# A nanobody against a bacterial DUF4242 domain-containing protein

Target sequence: MKKYLIKREMPGISQTPQDKLEEAGKNSESVLVEMRSEGKGINQVQSYIAGDCIFCVYQADSTELIHEHGERSHFPVTEISEISDVVEHDTSGQ

Starting nanobody (VHH): EVQLVESGGRLVRTGGSLRLSCAASGLTSRNYVASWFRQAPGKEREVVADILMNGPTTWHADFVKGRFTISRDNAKNTVYLQMNSLKPEDTAVYYCARGKYLLFDDYDHWGQGTQVTVSS

Computed backbone of the complex, before any changes:
Amino acid sequence: MKKYLIKREMPGISQTPQDKLEEAGKNSESVLVEMRSEGKGINQVQSYIAGDCIFCVYQADSTELIHEHGERSHFPVTEISEISDVVEHDTSGQ
Amino acid sequence: EVQLVESGGRLVRTGGSLRLSCAASGLTSRNYVASWFRQAPGKEREVVADILMNGPTTWHADFVKGRFTISRDNAKNTVYLQMNSLKPEDTAVYYCARGKYLLFDDYDHWGQGTQVTVSS
Repeated sequence: MKKYLIKREMPGISQTPQDKLEEAGKNSESVLVEMRSEGKGINQVQSYIAGDCIFCVYQADSTELIHEHGERSHFPVTEISEISDVVEHDTSGQ
Repeated sequence: EVQLVESGGRLVRTGGSLRLSCAASGLTSRNYVASWFRQAPGKEREVVADILMNGPTTWHADFVKGRFTISRDNAKNTVYLQMNSLKPEDTAVYYCARGKYLLFDDYDHWGQGTQVTVSS
């Protein structure tokens, strides 16, 4: 399954109350569970809220599934990029 | 085209109850977010509650939790706001709106508003 970086432009997202974020997260996960029960390969890996955006890492069998999840869960999909590599730097020598 | 019409706003006493309705027409699907907003004179418009029309998710602002409840009747294409334990600070024009997304203010249709006045 390929990994994708998803940009979701959502002005004001960093000021959203935590309980609202939690309800939206539950909704997003319930949609993923439903899609997997339909035989669709899609998983959320991690999501970062930064500035006016959410950046999500998903695994999916196609970008069409990422768009379907966004439509069903009411989250924008502004940009999708396939993740080719992860690069880590060794910072233990501070 | 999509039209939203609010109703039910009136004058009530502190501690009273009201139910607002938002009737929608011209809808092509129920795949949207419906919201109640309010705006008091001289203040910014603020979100009161959200509901997904195609699922069970709701959210209520802290300043109305335990007092206001958003609900829907999809057979009537109507969203409601049940308002209990009303306070003078709840006095405002209440608007319904619909949008595509949760968590941010990208609403494509708004109603005309309905006035709620809470007297002491």

The site on the target comprises a helix running from about Asp19 to Glu34, the preceding loop around Met10 and Pro11, and a second helix leading into His74, Phe75 and Pro76. The nanobody's CDR2 faces the first helix, CDR3 lies across the nonpolar loop residues, and all three CDRs meet at target His74.

Every structure and binding effect described here is computed, and none is measured. Numbering is sequential along each chain, with no antibody scheme. Each mutant is built on and compared with the current lead, the best design so far.

## CDR2 and the first helix

G55R places arginine at a CDR2 glycine that has no lasting contact with the target. Predicted binding is much stronger, and this mutant becomes the current lead. Arg55 forms a salt bridge with target Glu34, hydrogen-bonds to Asn27 and Ser30, and lies against Val31, while binder Thr57 gains a hydrogen bond to Asn27. The long, charged side chain apparently recruits an unused stretch of helix.

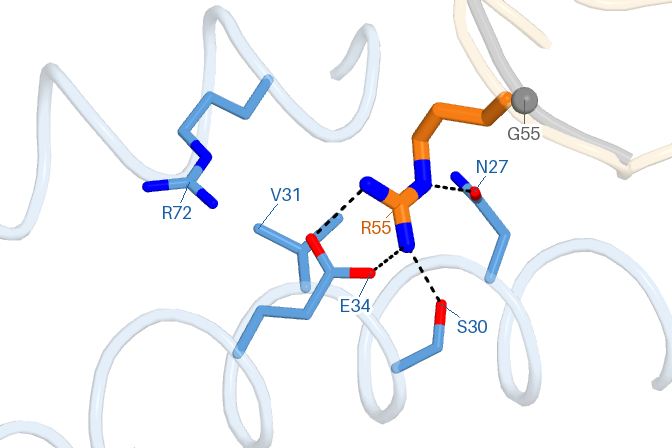
G55R beside target Asn27, Ser30, Val31 and Glu34, with the old residue gray, the new one orange and target residues blue. Each close-up shows one of several predicted models, with close polar atoms joined by dashes; only those that persist from model to model count as bonds in the text.

## CDR3 between helix and loops

L102Y/F104L alters two CDR3 residues. Leu102 touches target Ala24 and shares a backbone hydrogen bond with His74, while Phe104 rests on target Met10 and Pro11. The modelled interaction gets weaker. Tyr102 adds target Phe75, but Leu104 loses Pro11; either edit could be responsible.

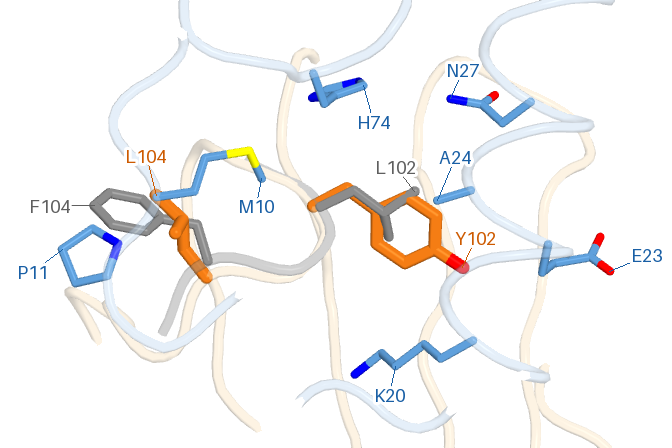
L102Y/F104L with target Met10, Pro11, Ala24 and His74.

L102D/F104W replaces the same two nonpolar residues with aspartate and tryptophan. The modelled interface deteriorates sharply. Asp102 keeps the backbone bond but trades target Ala24 for Phe75, and Trp104 trades Met10 for Pro76. A carboxylate in these greasy surroundings is probably costly, though the tryptophan may contribute.

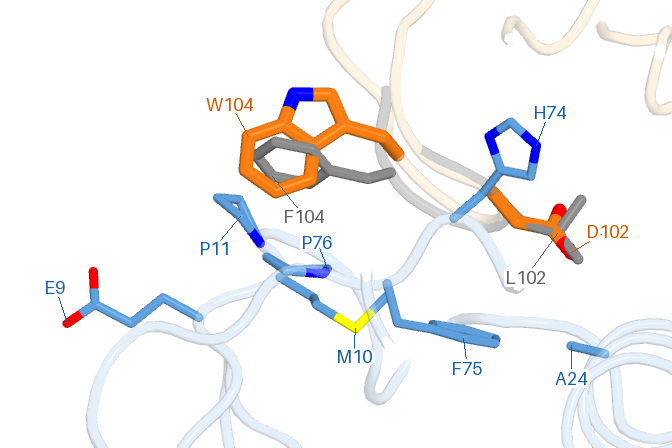
L102D/F104W with target Met10, Pro11, Ala24, Phe75 and Pro76.

N54D/F104S changes an asparagine hydrogen-bonded to target His74 and removes the ring lying on Met10 and Pro11. Predicted binding is improved, and both edits are kept. Asp54 retains the hydrogen bond and also presses against His74, whereas Ser104 makes no persistent contact. Aspartate may suit the imidazole better, or a smaller residue may let CDR3 settle.

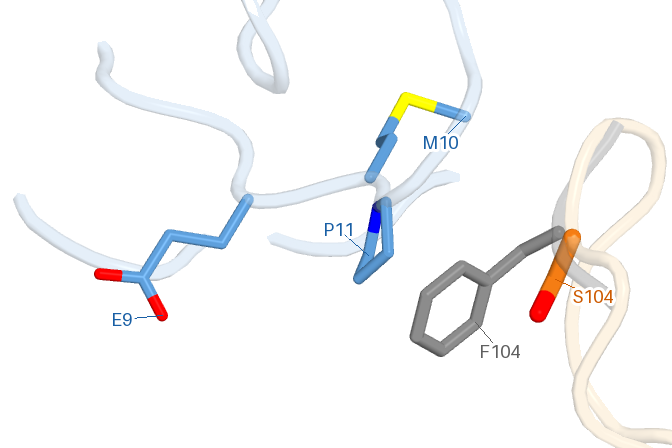
F104S with target Glu9, Met10 and Pro11.

R30N/L102W edits a CDR1 arginine without a regular target partner and the leucine on target Ala24. The mutant is predicted to bind more tightly and becomes the current lead. Trp102 keeps the backbone bond and spans target Lys20, Glu23, Ala24, Asn27 and Phe75, although binder Asn31 loses its bond to His74 and Trp59 its packing on Asp19. Since Asn30 remains unengaged, the broad indole is the likelier cause, but it is not tested alone.

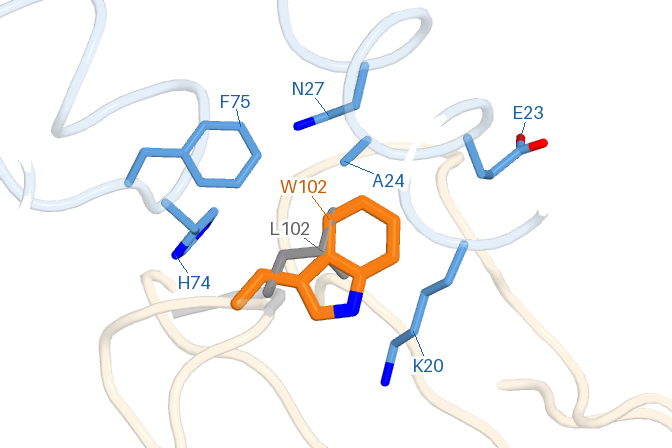
L102W with target Lys20, Glu23, Ala24, Asn27 and Phe75.

## Around target Lys20 and His74

W59D/Y101L removes two aromatics. Trp59 hydrogen-bonds to target Asp19 and leans on Lys20, while Tyr101 covers target His74, Phe75 and Pro76. Predicted binding is greatly reduced. No reliable pose emerges, perhaps because two separate supports are lost together.

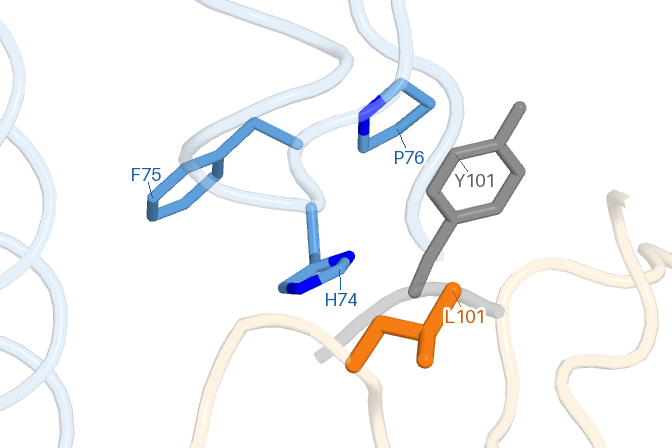
Y101L with target His74, Phe75 and Pro76.

L52Y/S104R enlarges a leucine on target His74 and a serine that, in the current lead, touches Met10. The modelled interaction gets much weaker. Tyr52 adds target Asn27, and Arg104 finds no stable partner. Binder Trp102 loses Asn27 and binder Leu103 loses Lys20 and Ala24, suggesting that added bulk at one position or both unseats CDR3.

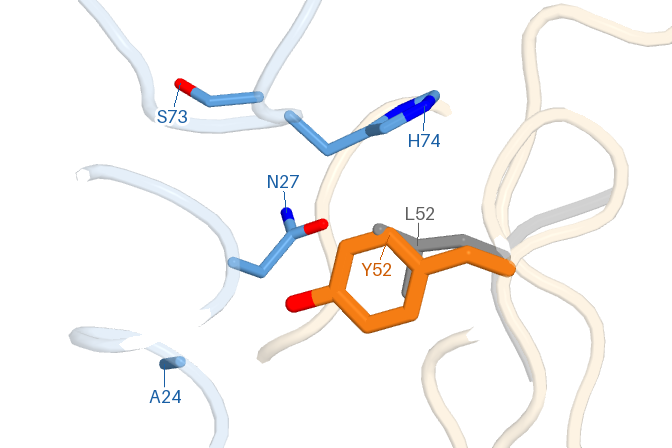
L52Y with target Ala24, Asn27, Ser73 and His74.

T58I replaces a threonine that only grazes target Glu23. Predicted binding is essentially unchanged, and the edit is not kept. Isoleucine is equally peripheral, which probably explains the result, although binder Trp102 loses its contact with target Asn27.

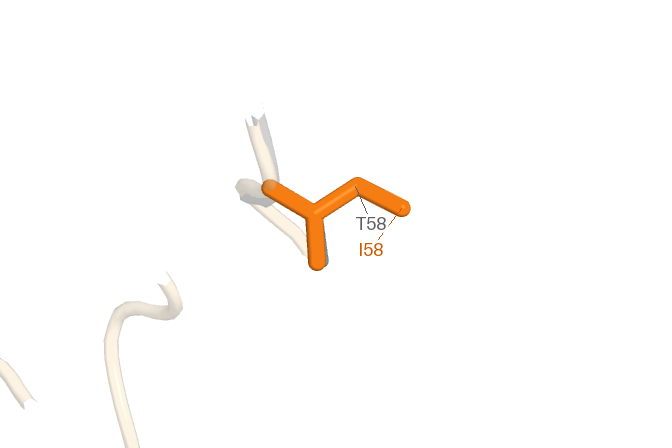
T58I, with no target residue near enough to draw.

W59K/K100V replaces the tryptophan on target Asp19 and Lys20, and a lysine whose backbone bonds to His74. This mutant is predicted to bind far more weakly and cannot be placed with confidence. Losing the indole and putting a positive charge near target Lys20 are plausible causes, but the valine's share is unknown.

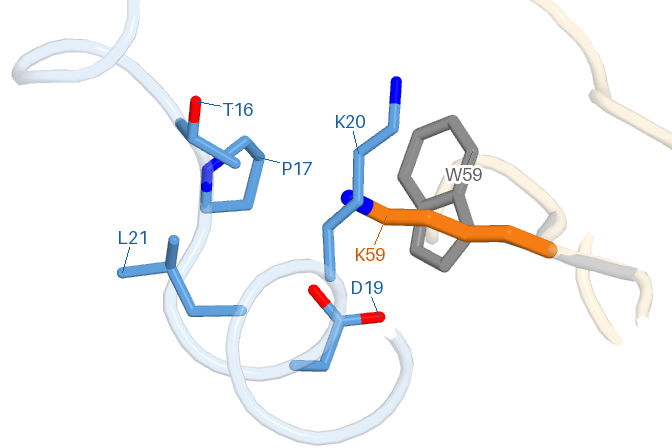
W59K, laid onto the earlier design's pose, with target Pro17, Asp19 and Lys20.

L52I swaps the leucine against target His74 for its isomer. Predicted binding stays about level, so the current lead stands. Ile52 still touches His74 and binder Asn31 regains its bond there, while binder Asp54 and Trp102 lose some packing. These small shifts seem to cancel.

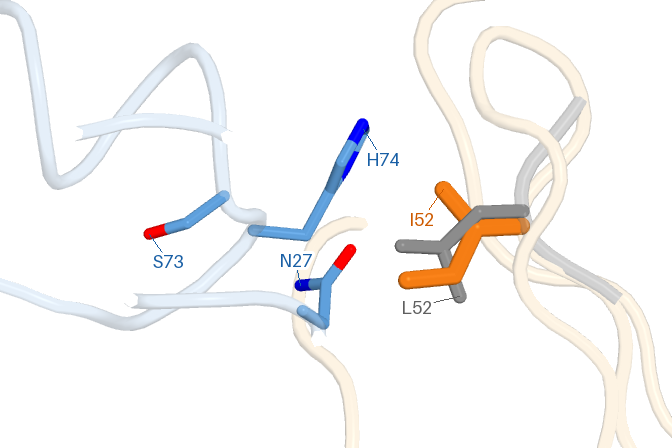
L52I with target Asn27, Ser73 and His74.

## The polar helix face and the CDR1 rim

R55H/T57I changes the arginine spanning target Asn27 to Glu34 and the threonine bonded to Asn27. The modelled interface deteriorates markedly. His55 only brushes the target, and Ile57 touches Asn27 without a hydrogen bond. Histidine is probably too short and too weakly charged to replace arginine, and isoleucine has no hydroxyl to offer.

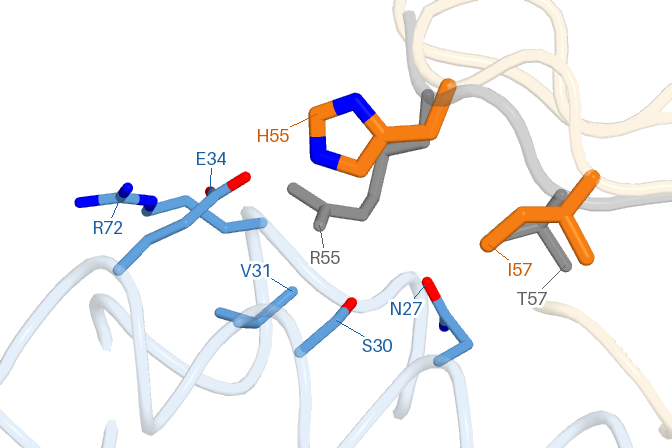
R55H/T57I with target Asn27, Ser30, Val31 and Glu34.

Y32F takes the hydroxyl from a CDR1 tyrosine at the fringe of target His74. The modelled interaction is about the same, and tyrosine stays. Phe32 is just as marginal, so the hydroxyl seems to contribute little.

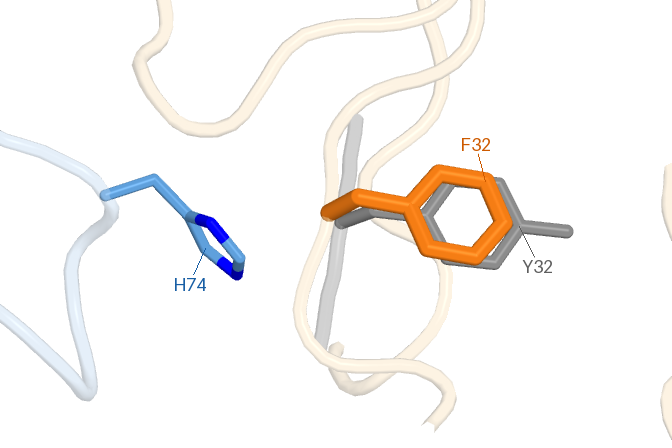
Y32F with target His74.

D50N/R55E edits two salt-bridging residues, Asp50 paired with target Lys20 and Arg55 with target Glu34. Predicted binding is much weaker, and the nanobody adopts a different pose. Asn50 now bonds to the backbone of target Pro11, while Glu55 lies on Pro17 and Lys20, near the like-charged Asp19. The two charge pairs may therefore help set the orientation.

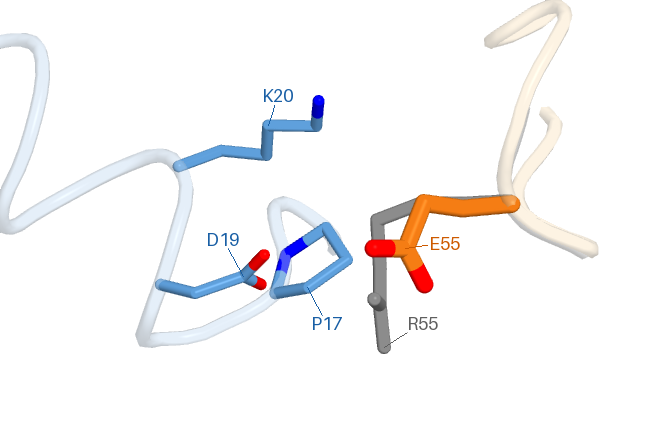
R55E, with the old binder laid onto the new pose, beside target Pro17, Asp19 and Lys20.

D54N/R55G returns the aspartate on target His74 and the arginine along the helix to their starting identities. Predicted binding is reduced. Asn54 keeps both His74 contacts and adds a bond to the backbone of target Arg72, and binder Leu103 gains Thr16, but Gly55 holds nothing. The missing arginine network probably outweighs those gains.

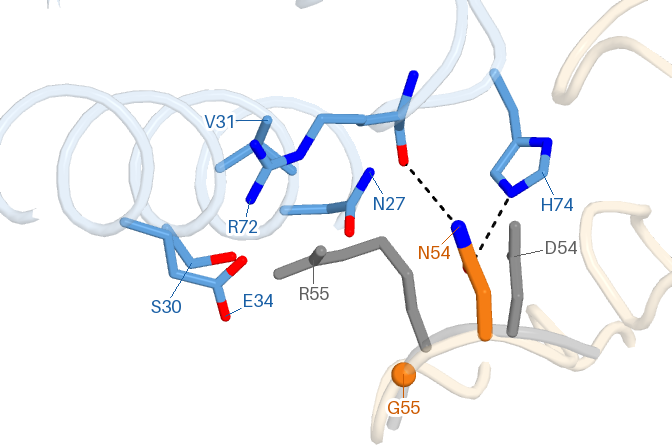
D54N/R55G with target Asn27, Glu34, Arg72 and His74.

## The aromatic contacts and their neighbours

D50Q/Y101I replaces the aspartate paired with target Lys20 and the tyrosine over His74, Phe75 and Pro76. The modelled interaction gets far weaker. Gln50 offers Lys20 only a hydrogen bond and Ile101 reaches only Pro76, although binder Thr57 picks up Glu23. Lost charge pairing and lost ring coverage could both matter.

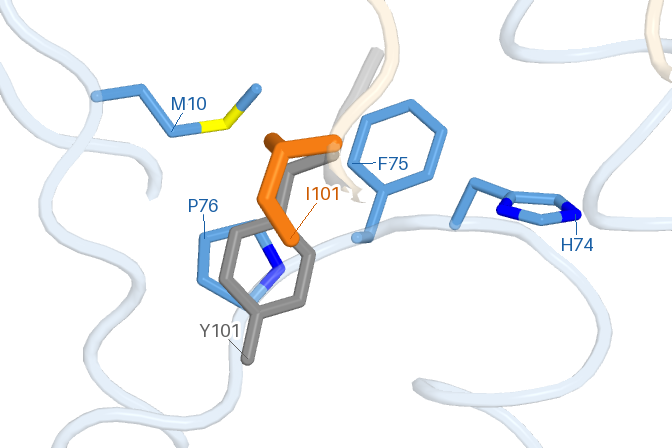
Y101I with target Met10, His74, Phe75 and Pro76.

W59D, now alone, replaces the indole on target Asp19 and Lys20. The mutant is predicted to bind much more weakly. Asp59 still touches Lys20 but forms no salt bridge, the Asp19 hydrogen bond disappears, and binder Leu103 slips off Ala24. Tryptophan's broad surface and hydrogen-bond donor apparently suit this spot better than a short acid does.

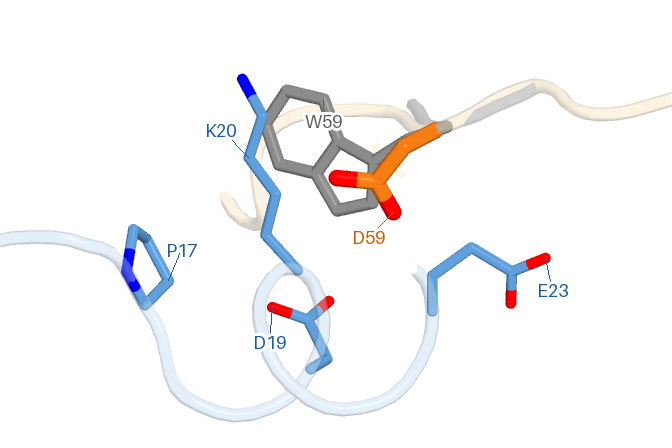
W59D with target Pro17, Asp19, Lys20 and Glu23.

W102F/S104D shrinks the ring bridging the target helix and Phe75, and makes the serine on Met10 acidic. The modelled interface deteriorates. Phe102 loses target Asn27 and Phe75, and Asp104 merely skims Met10 and Pro11, though binder Asn31 and Trp59 recover earlier contacts. The smaller ring's shorter reach is a likely cause, possibly along with the new charge.

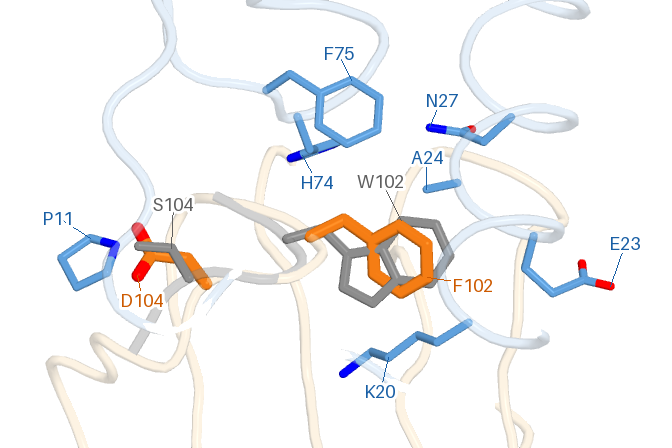
W102F/S104D with target Pro11, Lys20, Ala24, Asn27 and Phe75.

K100L/Y101H changes the lysine bonded through its backbone to target His74 and the tyrosine covering His74 to Pro76. Predicted binding is practically unchanged, and neither edit is kept. Leu100 preserves the backbone bond and His101 covers the same residues, suggesting that another flat ring can stand in for tyrosine.

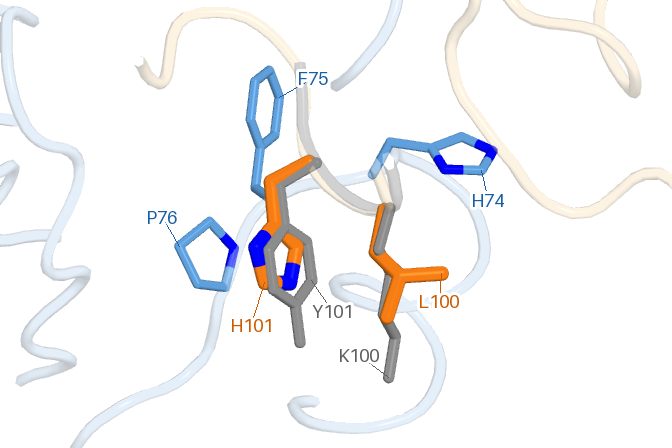
K100L/Y101H with target His74, Phe75 and Pro76.

## The whole interface

The best design overall is R30N/N54D/G55R/L102W/F104S. It is predicted to bind much more tightly than the starting nanobody, and its interface is modelled with confidence.

Final sequence: EVQLVESGGRLVRTGGSLRLSCAASGLTSNNYVASWFRQAPGKEREVVADILMDRPTTWHADFVKGRFTISRDNAKNTVYLQMNSLKPEDTAVYYCARGKYWLSDDYDHWGQGTQVTVSS

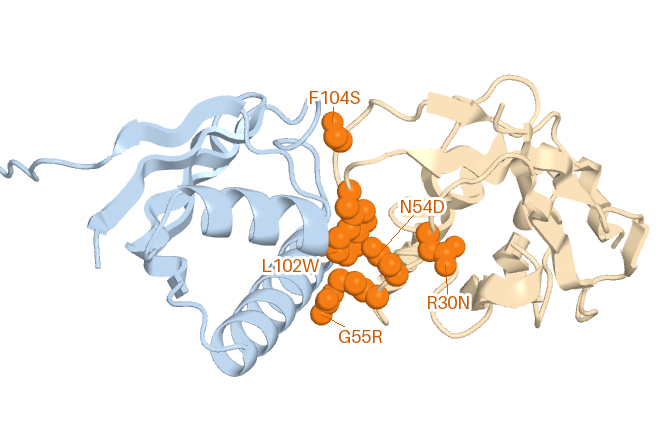
The final complex, with the target pale blue, the binder pale orange and side chains that differ from the start as orange spheres.

Along the target's first helix, the predictions favor a long, positive arginine at binder position 55 to reach Glu34, and tryptophan at 59 against Asp19 and Lys20. Single edits support both. Paired edits, which are less conclusive, point to an acid at 50 for target Lys20, a hydroxyl at 57 for Asn27, and tryptophan at 102 to bridge the helix and Phe75.

Around target His74, they favor a medium aliphatic residue at binder position 52, a flat ring at 101, and the backbone hydrogen bonds from 100 and 102. Aspartate at 54 with a small serine at 104 is favored as a pair. Binder Leu103, never edited, supplies nonpolar packing, while positions 32, 58 and 100 tolerate some change.

The predictions argue against shortening or reversing the charge of residue 55 and against a charged residue at 59. With less certainty, they also disfavor neutralizing 50, an aliphatic residue at 101, an acid at 102, and added bulk at 52 and 104 together.